# Mutating a minibinder against nicotinate-nucleotide adenylyltransferase

The target was nicotinate-nucleotide adenylyltransferase from Endozoicomonadaceae, or possibly one domain of it: MSEKKKIGVFGSAFDPPTIGHYDVLKQAAPFHDEILLIPSAKHAFLKEMQPFNCRVEMINIFVKDVLIQSCRCQVTVCRIEDYLFKNSGSGGKAVYTFDLMRALEEYYKDDSVELCFIRGSDNADPDTWQRFYKASDIEKRWLIFTATERINVRSSQVRQLIAGGDIDKESSSLKHLLLPSVFEYIRSKRLYLKEVL

The starting binder had 90 residues: MRIRDLSPSDREELREAFVSLVDRAKERGLTLREFKRDLRRYLRPNARAYFGTDDPEDVRDATRRLAIQLYFMNADQIRRNFGYLVIFRR

Co-folded model of the target and the binder:
């Protein structure tokens, strides 16, 4: 009989996915059988993110370039937050991490699965983490994997560079912040060129 | 095993089966777990033909992995994203 499957839950806007996200996956993959990439639902009133389906497409492209696929860990995209956002009694407001983990726990309850919440070091800061809805309950109910910050790249940096015209430069610095296929997708689709910062 | 390792006719057949299963789940108001059950019922007799295995644990793992990828998509999304579906470990 096999041991429980360890399933990591990695939530982010992925707007766009970067080498920072890639590094979190490289750290987490050896400790998990599967990792779910869970793009954030659209936030009402502030249309700062690319549409959910656009971000899913970027994640699909991103995962194909991720070299940790040689690990046994399977990395997949899960659209559950969009569903929870559209169908939540929370009135279409933020999908809290606690509610996401509960929904996943319910899905897996008849499977031999152990859920782990994957967070970056920025979200592990005690002041930041304590602001998560029911943070202490999350710690008590589910495993937490905290990636160390080895690569200091944020999606906001990428978006700012694109808005400033960097992506069209011959020596674009974005080529060092994004996986190659994601860079090409953003460039060919002209994404983020006129961002409201 | 990835979807792209299937023959073209097997990919088309499986893709349209997934579309049909998801459309039916939406019509009936199935939960994600009920959809997983229906997906397993489909995959179990077909797993050897599509995936080269009828091991019950492999079918259970494939079902668990596929259901959470498929349930939240519509027919157009399934067709567009079919090649990205992950069924088994490498």
């Amino acid at each position: 009989m096999s041991e429980k499957k360890k399933i990591g839950v990695f939530g982010s806007a992925f707007d766009p996915p970067t080498i920072g996200h890639y590094d979190v996956l490289k750290q987490a993959a050896p400790f998990h059988d599967e990792i779910l990439l869970i793009p954030s639902a659209k936030h009402a009133f502030l249309k700062e993110m690319q549409p959910f389906n656009c971000r899913v497409e970027m994640i699909n492209i991103f995962v194909k370039d991720v070299l940790i696929q040689s690990c046994r860990c399977q990395v997949t995209v899960c659209r559950i937050e969009d569903y929870l956002f559209k169908n939540s009694g929370s009135g279409g407001k933020a999908v809290y991490t606690f509610d996401l983990m509960r929904a996943l726990e319910e899905y897996y309850k008849d499977d031999s699965v152990e859920l782990c919440f994957i967070r970056g070091s920025d979200n592990a800061d005690p002041d930041t983490w304590q602001r998560f809805y029911k943070a202490s309950d999350i710690e008590k109910r589910w495993l937490i994997f905290t990636a160390t910050e080895r690569i200091n790249v944020r999606s906001s940096q990428v978006r700012q560079l694109i808005a400033g015209g960097d992506i069209d430069k011959e020596s674009s610095s974005l080529k060092h912040l994004l996986l190659p296929s994601v860079f090409e997708y953003i460039r060919s689709k002209r994404l983020y060129l006129k961002e409201v910062l | 095993m990835r979807i792209r390792d299937l023959s073209p006719s097997d990919r088309e057949e499986l893709r349209e089966a997934f579309v049909s299963l998801v459309d039916r789940a939406k019509e009936r108001g199935l939960t994600l777990r009920e959809f997983k059950r229906d997906l397993r019922r489909y995959l179990r007799p077909n797993a050897r033909a599509y995936f080269g295995t009828d091991d019950p644990e492999d079918v259970r793992d494939a079902t668990r992995r596929l259901a959470i990828q498929l349930y939240f998509m519509n027919a157009d999304q399934i067709r567009r994203n079919f090649g990205y579906l992950v069924i088994f470990r490498r």

The site spanned strands, helices and loops of the target. Binder helix 3 lay across its middle, placing Ile68, Tyr71 and Phe72 on a patch that included target Cys78, Ile80, Tyr83 and Tyr107. Basic residues from binder helices 2 and 3 met the target's acidic Glu34, Glu106, Asp110 and Asp111. Binder helix 4 touched target Asn53, Asn60 and Lys64, and the binder's tail reached target Gln74 and Thr76.

All structures and outcomes here were computed, not measured. Each design was made from, and compared with, the best one so far, called the incumbent.

## Arginine 33 to lysine, tyrosine 84 to arginine

Binder Arg33 formed salt bridges with target Glu106 and Asp110, while binder Tyr84 rested against target Asn60 and Lys64. The substitutions were predicted to reduce affinity sharply. No reliable bound arrangement emerged. Losing arginine's broad charged group or tyrosine's ring may have been responsible, but their effects could not be separated.

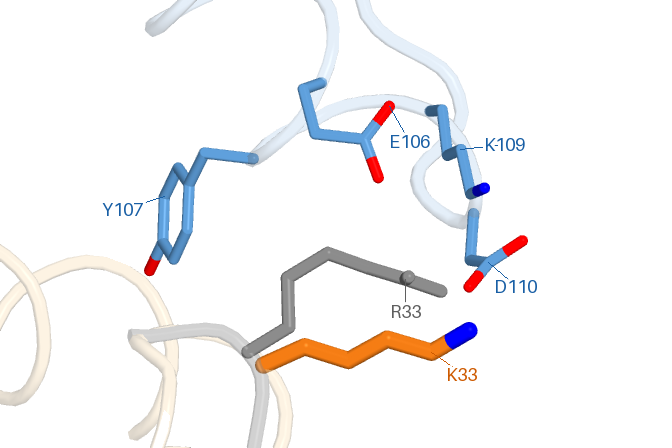
Binder arginine 33 (gray) to lysine (orange), overlaid on the earlier pose, with target Glu106, Tyr107, Lys109 and Asp110 (blue). These views use one predicted model apiece and draw its polar contacts as dashes; the text counts only contacts that most of the models share.

## Glutamate 57 to asparagine, threonine 63 to tryptophan

Binder Glu57 and Thr63 only grazed target Ser2 and Tyr107, respectively. With both mutations in place, predicted binding was far weaker than for the incumbent. The binder could not be placed with confidence; perhaps tryptophan was too bulky beside target Tyr107.

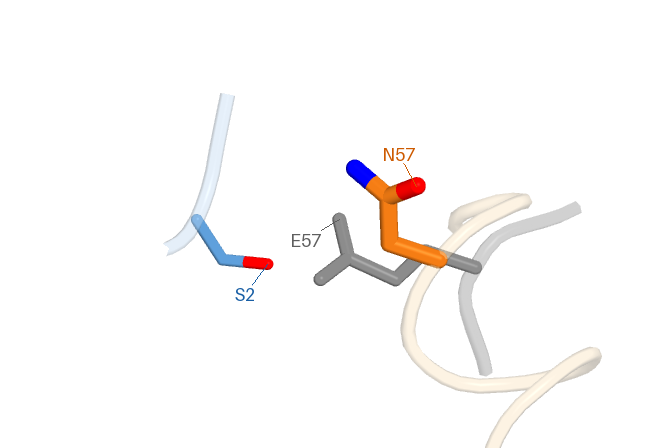
Glutamate 57 to asparagine, overlaid on the earlier pose near target Ser2.

## Aspartate 76 to glutamate, isoleucine 87 to alanine

Neither binder residue touched the target consistently. Given these mutations, the binder was expected to bind worse. The new side chains also made no steady contact, while target Gln74 lost binder Val86 as a partner and gained binder Arg65. These shifts did not clearly explain the loss.

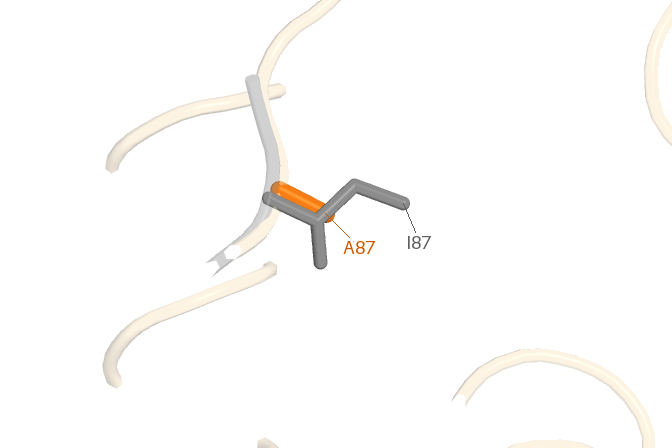
Isoleucine 87 to alanine, with no target residue close enough to draw.

## Phenylalanine 72 to leucine, arginine 90 to glutamate

Binder Phe72 nestled against target Arg79, Ile80 and Tyr83, whereas binder Arg90 brushed target Gln74. The substitutions greatly reduced predicted affinity and left no dependable pose. Leucine may have failed to cover the patch as the flat ring had, though the charge reversal could also have contributed.

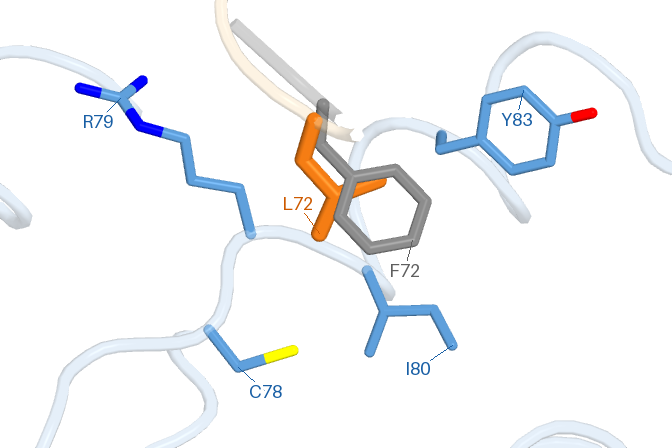
Phenylalanine 72 to leucine, overlaid on the earlier pose beside target Cys78, Arg79, Ile80 and Tyr83.

## Glutamate 57 to leucine, phenylalanine 72 to tryptophan

Binder Glu57 sat at the rim by target Ser2, and binder Phe72 lay centrally against target Ile80 and its neighbors. With this pair in place, modelled binding was far weaker, and the pose was uncertain. Both smaller and larger replacements for Phe72 had now fared badly, suggesting a close fit, although neither was tested alone.

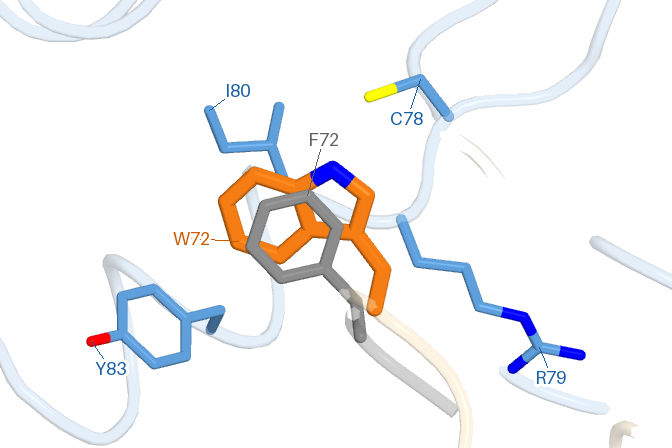
Phenylalanine 72 to tryptophan, overlaid on the earlier pose beside target Cys78, Arg79, Ile80 and Tyr83.

## Phenylalanine 18 to leucine, glutamine 77 to aspartate

Binder Phe18, in helix 1, had no steady target contact, and binder Gln77 hydrogen-bonded to target Asn53. So mutated, the binder was expected to bind about as before, and the incumbent stayed. Binder Asp77 traded the hydrogen bond for a salt bridge with target Arg79, possibly an even exchange.

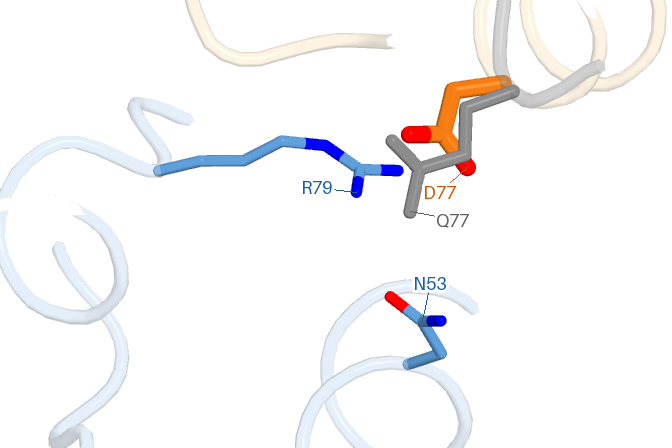
Glutamine 77 to aspartate, with target Asn53 and Arg79.

## Methionine 73 to tyrosine, arginine 89 to tyrosine

Binder Met73 leaned on target Arg79. Binder Arg89 paired with target Asp33 and touched Gln74, close to the target's positive Lys5 and Arg72. The substitutions were predicted to lower affinity severely. No trustworthy complex resulted; the rigid rings may have fitted poorly where flexible chains had been.

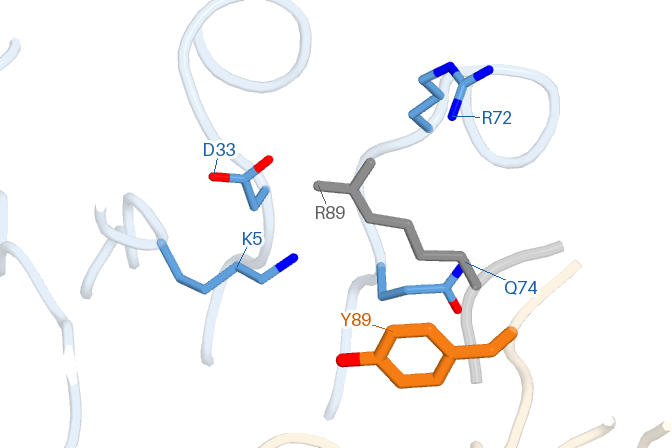
Arginine 89 to tyrosine, overlaid on the earlier pose near target Lys5, Asp33, Arg72 and Gln74.

## Arginine 33 to histidine, arginine 89 to leucine

Both binder arginines made salt bridges, Arg33 with target Glu106 and Asp110, and Arg89 with target Asp33. With both replaced, computed binding was much weaker than for the incumbent. The binder's position was unresolved, but losing positive charge was a plausible cause, since leucine is uncharged and histidine mostly so.

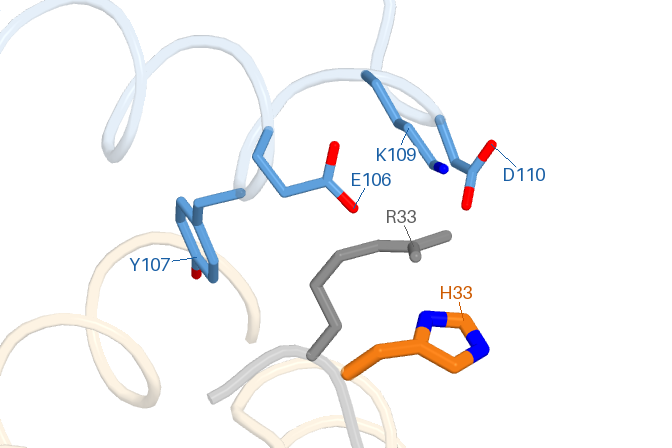
Arginine 33 to histidine, overlaid on the earlier pose near target Glu106, Tyr107, Lys109 and Asp110.

## Arginine 33 to tyrosine, arginine 90 to glutamine

Besides forming salt bridges, binder Arg33 lay against target Tyr107 and Lys109; binder Arg90 skimmed target Gln74. Given these mutations, the binder was predicted to bind worse. Its Tyr33 touched target Lys109 and hydrogen-bonded to target Asp110, while its Gln90 kept the glancing contact. A neutral hydrogen bond probably could not make up for the lost charge pairing.

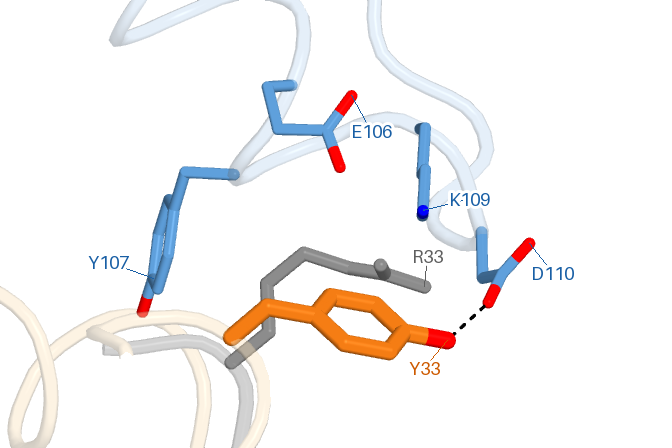
Arginine 33 to tyrosine, with target Glu106, Tyr107, Lys109 and Asp110.

## Valine 59 to isoleucine, asparagine 81 to aspartate

Binder Val59 made no lasting target contact, and binder Asn81, in helix 4, hydrogen-bonded to target Asn60. The substitutions enhanced predicted affinity, and this design became the incumbent.

Binder Asp81 kept the hydrogen bond and added a salt bridge to target Arg79, as aspartate offers nearly asparagine's shape with a negative charge. That may have helped, although Ile59 could have acted within the binder. Elsewhere, binder Arg80 approached the like charge of target Arg79, and binder Lys36 lost its hydrogen bond to the backbone of target Tyr107.

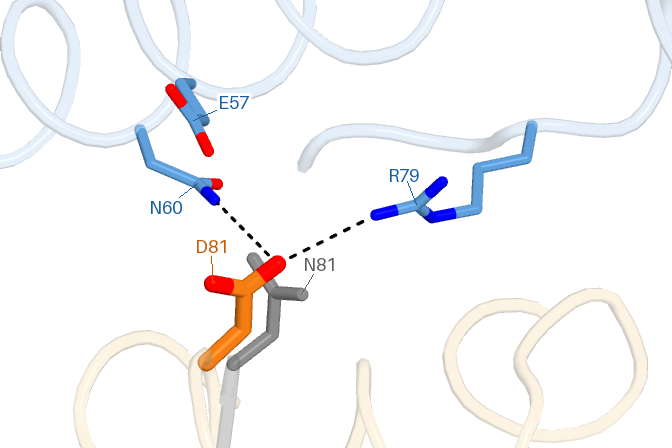
Asparagine 81 to aspartate, with target Glu57, Asn60 and Arg79.

## Lysine 36 to phenylalanine, arginine 65 to tyrosine

Binder Lys36 touched target Tyr107 and paired with target Asp111, while binder Arg65 paired with target Glu34. With the rings in place, predicted binding was far weaker than for the incumbent. Binder Phe36 hardly reached target Tyr107, and binder Tyr65 lay against target Glu34, Gln74 and Thr76. Losing both salt bridges probably outweighed this packing, even though binder Arg60 took over the pairing with target Asp111.

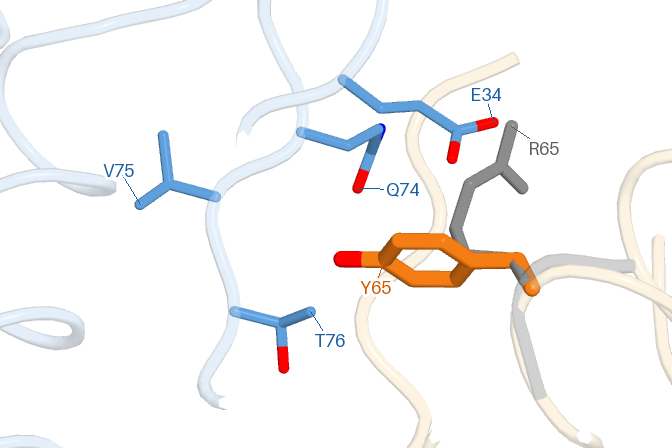
Arginine 65 to tyrosine, with target Glu34, Gln74, Val75 and Thr76.

## Leucine 32 to tyrosine, glutamine 77 to glutamate

Binder Leu32 rested on target Tyr107; binder Gln77 hydrogen-bonded to target Asn53 and touched target Arg79. Given this pair, the binder was expected to bind better, and both mutations were carried forward.

Binder Tyr32 stayed against target Tyr107, and binder Glu77 formed a salt bridge with target Arg79 despite the target's nearby Asp82. Binder Ile68 exchanged target Cys78 for Leu36. Aspartate at binder position 77 had made the same bridge without a gain, so glutamate's longer reach, the new ring or the presence of binder Asp81 may have mattered.

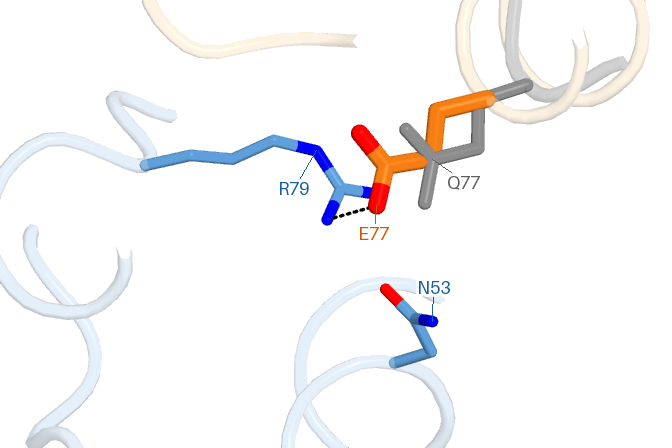
Glutamine 77 to glutamate, with target Asn53 and Arg79.

## Arginine 15 to lysine, isoleucine 87 to lysine

Neither binder residue had a regular partner on the target. The substitutions were neutral for predicted affinity and were not kept. Binder Lys87 lightly touched target Val63, Gln74 and Val75. Binder Val86 lost its packing and binder Arg65 its salt bridge, so the contacts did not explain the even result.

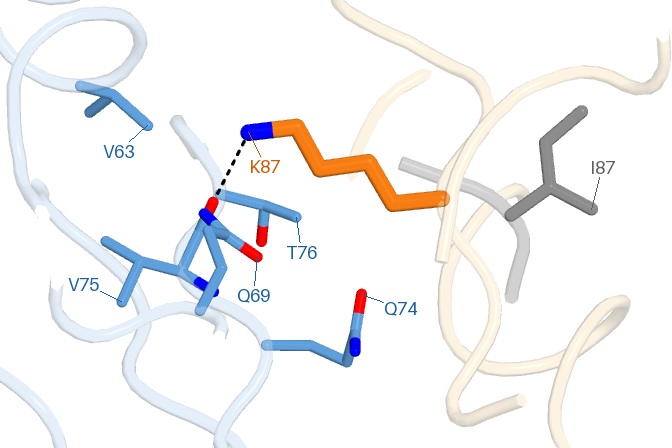
Isoleucine 87 to lysine, with target Val63, Gln69, Gln74, Val75 and Thr76.

## Isoleucine 87 to lysine, phenylalanine 88 to glutamate

In the binder's tail, Ile87 lacked steady contact and Phe88 just reached target Gln74. With both mutations in place, computed binding about matched that of the incumbent, which stayed. Binder Lys87 neared the like charge of target Lys64, and binder Glu88 remained marginal, suggesting that these positions contributed little.

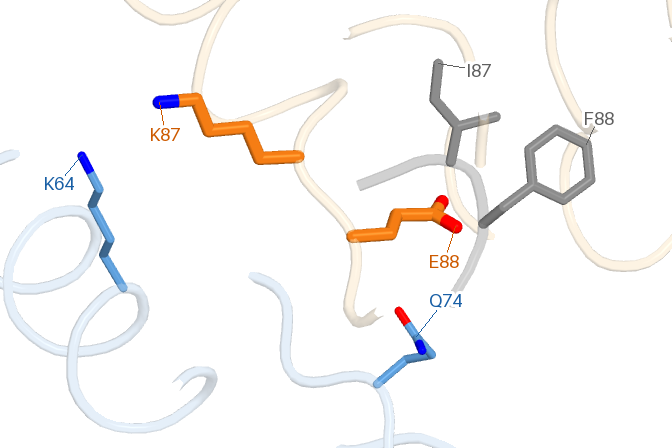
Isoleucine 87 to lysine and phenylalanine 88 to glutamate, with the old binder overlaid on the new pose near target Lys64 and Gln74.

## Arginine 4 to lysine, isoleucine 78 to valine

In the incumbent, neither binder residue engaged the target steadily. Given these mutations, the binder was expected to bind no differently, and they were dropped. The replacements were conservative and formed no steady contacts either, which probably explained the result.

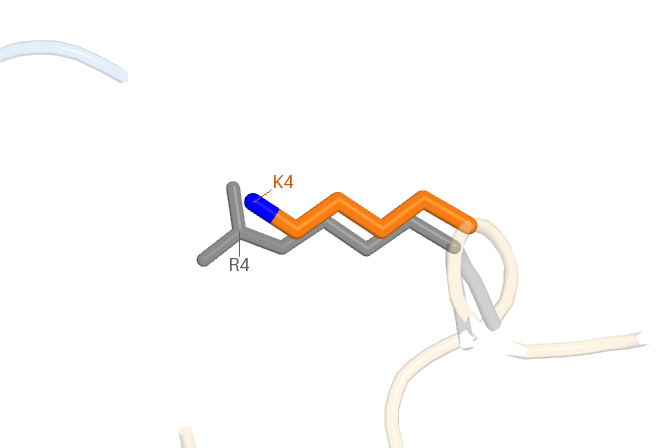
Arginine 4 to lysine, with no target residue close enough to draw.

## Threonine 63 to serine, aspartate 81 to asparagine

Binder Thr63 had no stable target contact, while binder Asp81 engaged target Asn60 and Arg79. The substitutions were predicted to be neutral for affinity, leaving the incumbent in place. Binder Asn81 kept the hydrogen bond but lost the salt bridge, and binder Arg80 no longer crowded target Arg79. Attraction and repulsion may have disappeared together, a caution against crediting the earlier gain to that bridge alone.

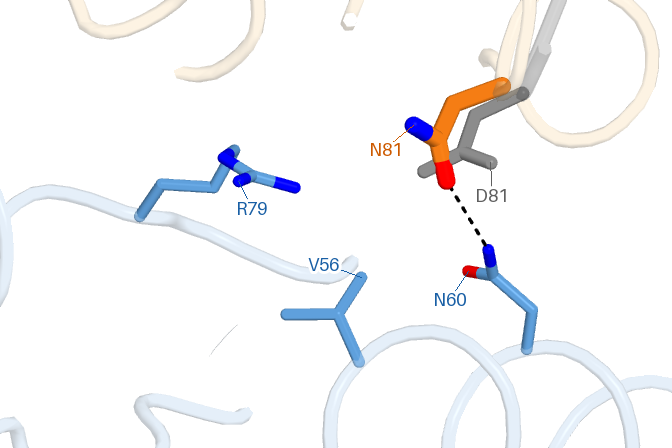
Aspartate 81 to asparagine, with target Val56, Asn60 and Arg79.

## Aspartate 5 to arginine, arginine 79 to glutamate

The binder's own Asp5 and Arg79 made no sustained target contact. With both charges reversed, predicted binding was about the same, and the incumbent was retained. The new side chains likewise found no steady partner, which probably made their charge unimportant, although binder Arg2 now touched target Leu67.

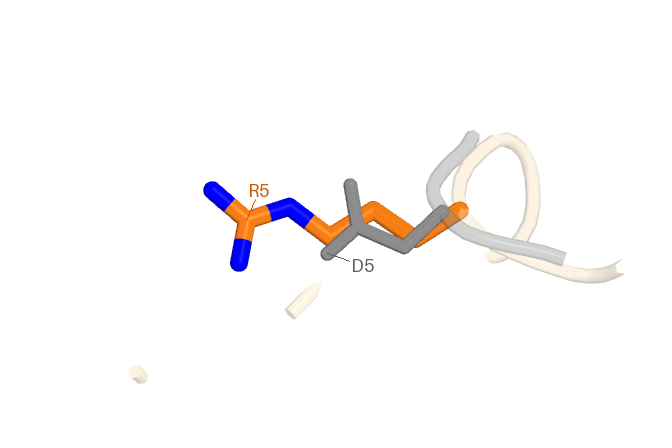
Aspartate 5 to arginine, with no target residue close enough to draw.

## The final design and what the target favored

The best design combined leucine 32 to tyrosine, valine 59 to isoleucine, glutamine 77 to glutamate and asparagine 81 to aspartate. It was predicted to bind better than the start, with a confidently modelled interface.

Its sequence was: MRIRDLSPSDREELREAFVSLVDRAKERGLTYREFKRDLRRYLRPNARAYFGTDDPEDIRDATRRLAIQLYFMNADEIRRDFGYLVIFRR

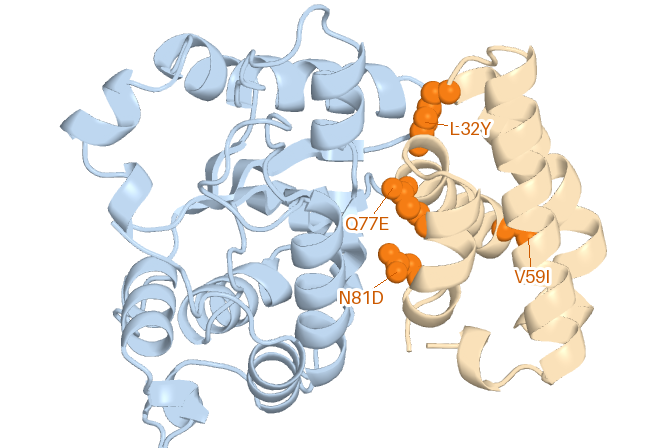
The final complex, with the target pale blue, the binder pale orange and the mutated side chains as orange spheres.

The predictions favored a hydrophobic center, with binder Ile68 against target Leu36, Leu104 and Tyr108, and binder Tyr32, Tyr71 and Phe72 around target Tyr83 and Tyr107. Beside it, they favored positive side chains: binder Arg33 for target Asp110, binder Lys36 for target Asp111, and binder Arg64 and Arg65 for target Glu34. On binder helix 4, glutamate at 77 suited target Arg79, and either aspartate or asparagine at 81 served target Asn60.

They disfavored designs that replaced binder Arg33, Phe72 or Arg89, swapped binder Lys36 and Arg65 for rings, or put tryptophan at binder position 63. Changes away from the interface mostly did little. Because every mutation came with a partner, each of these preferences remained an inference.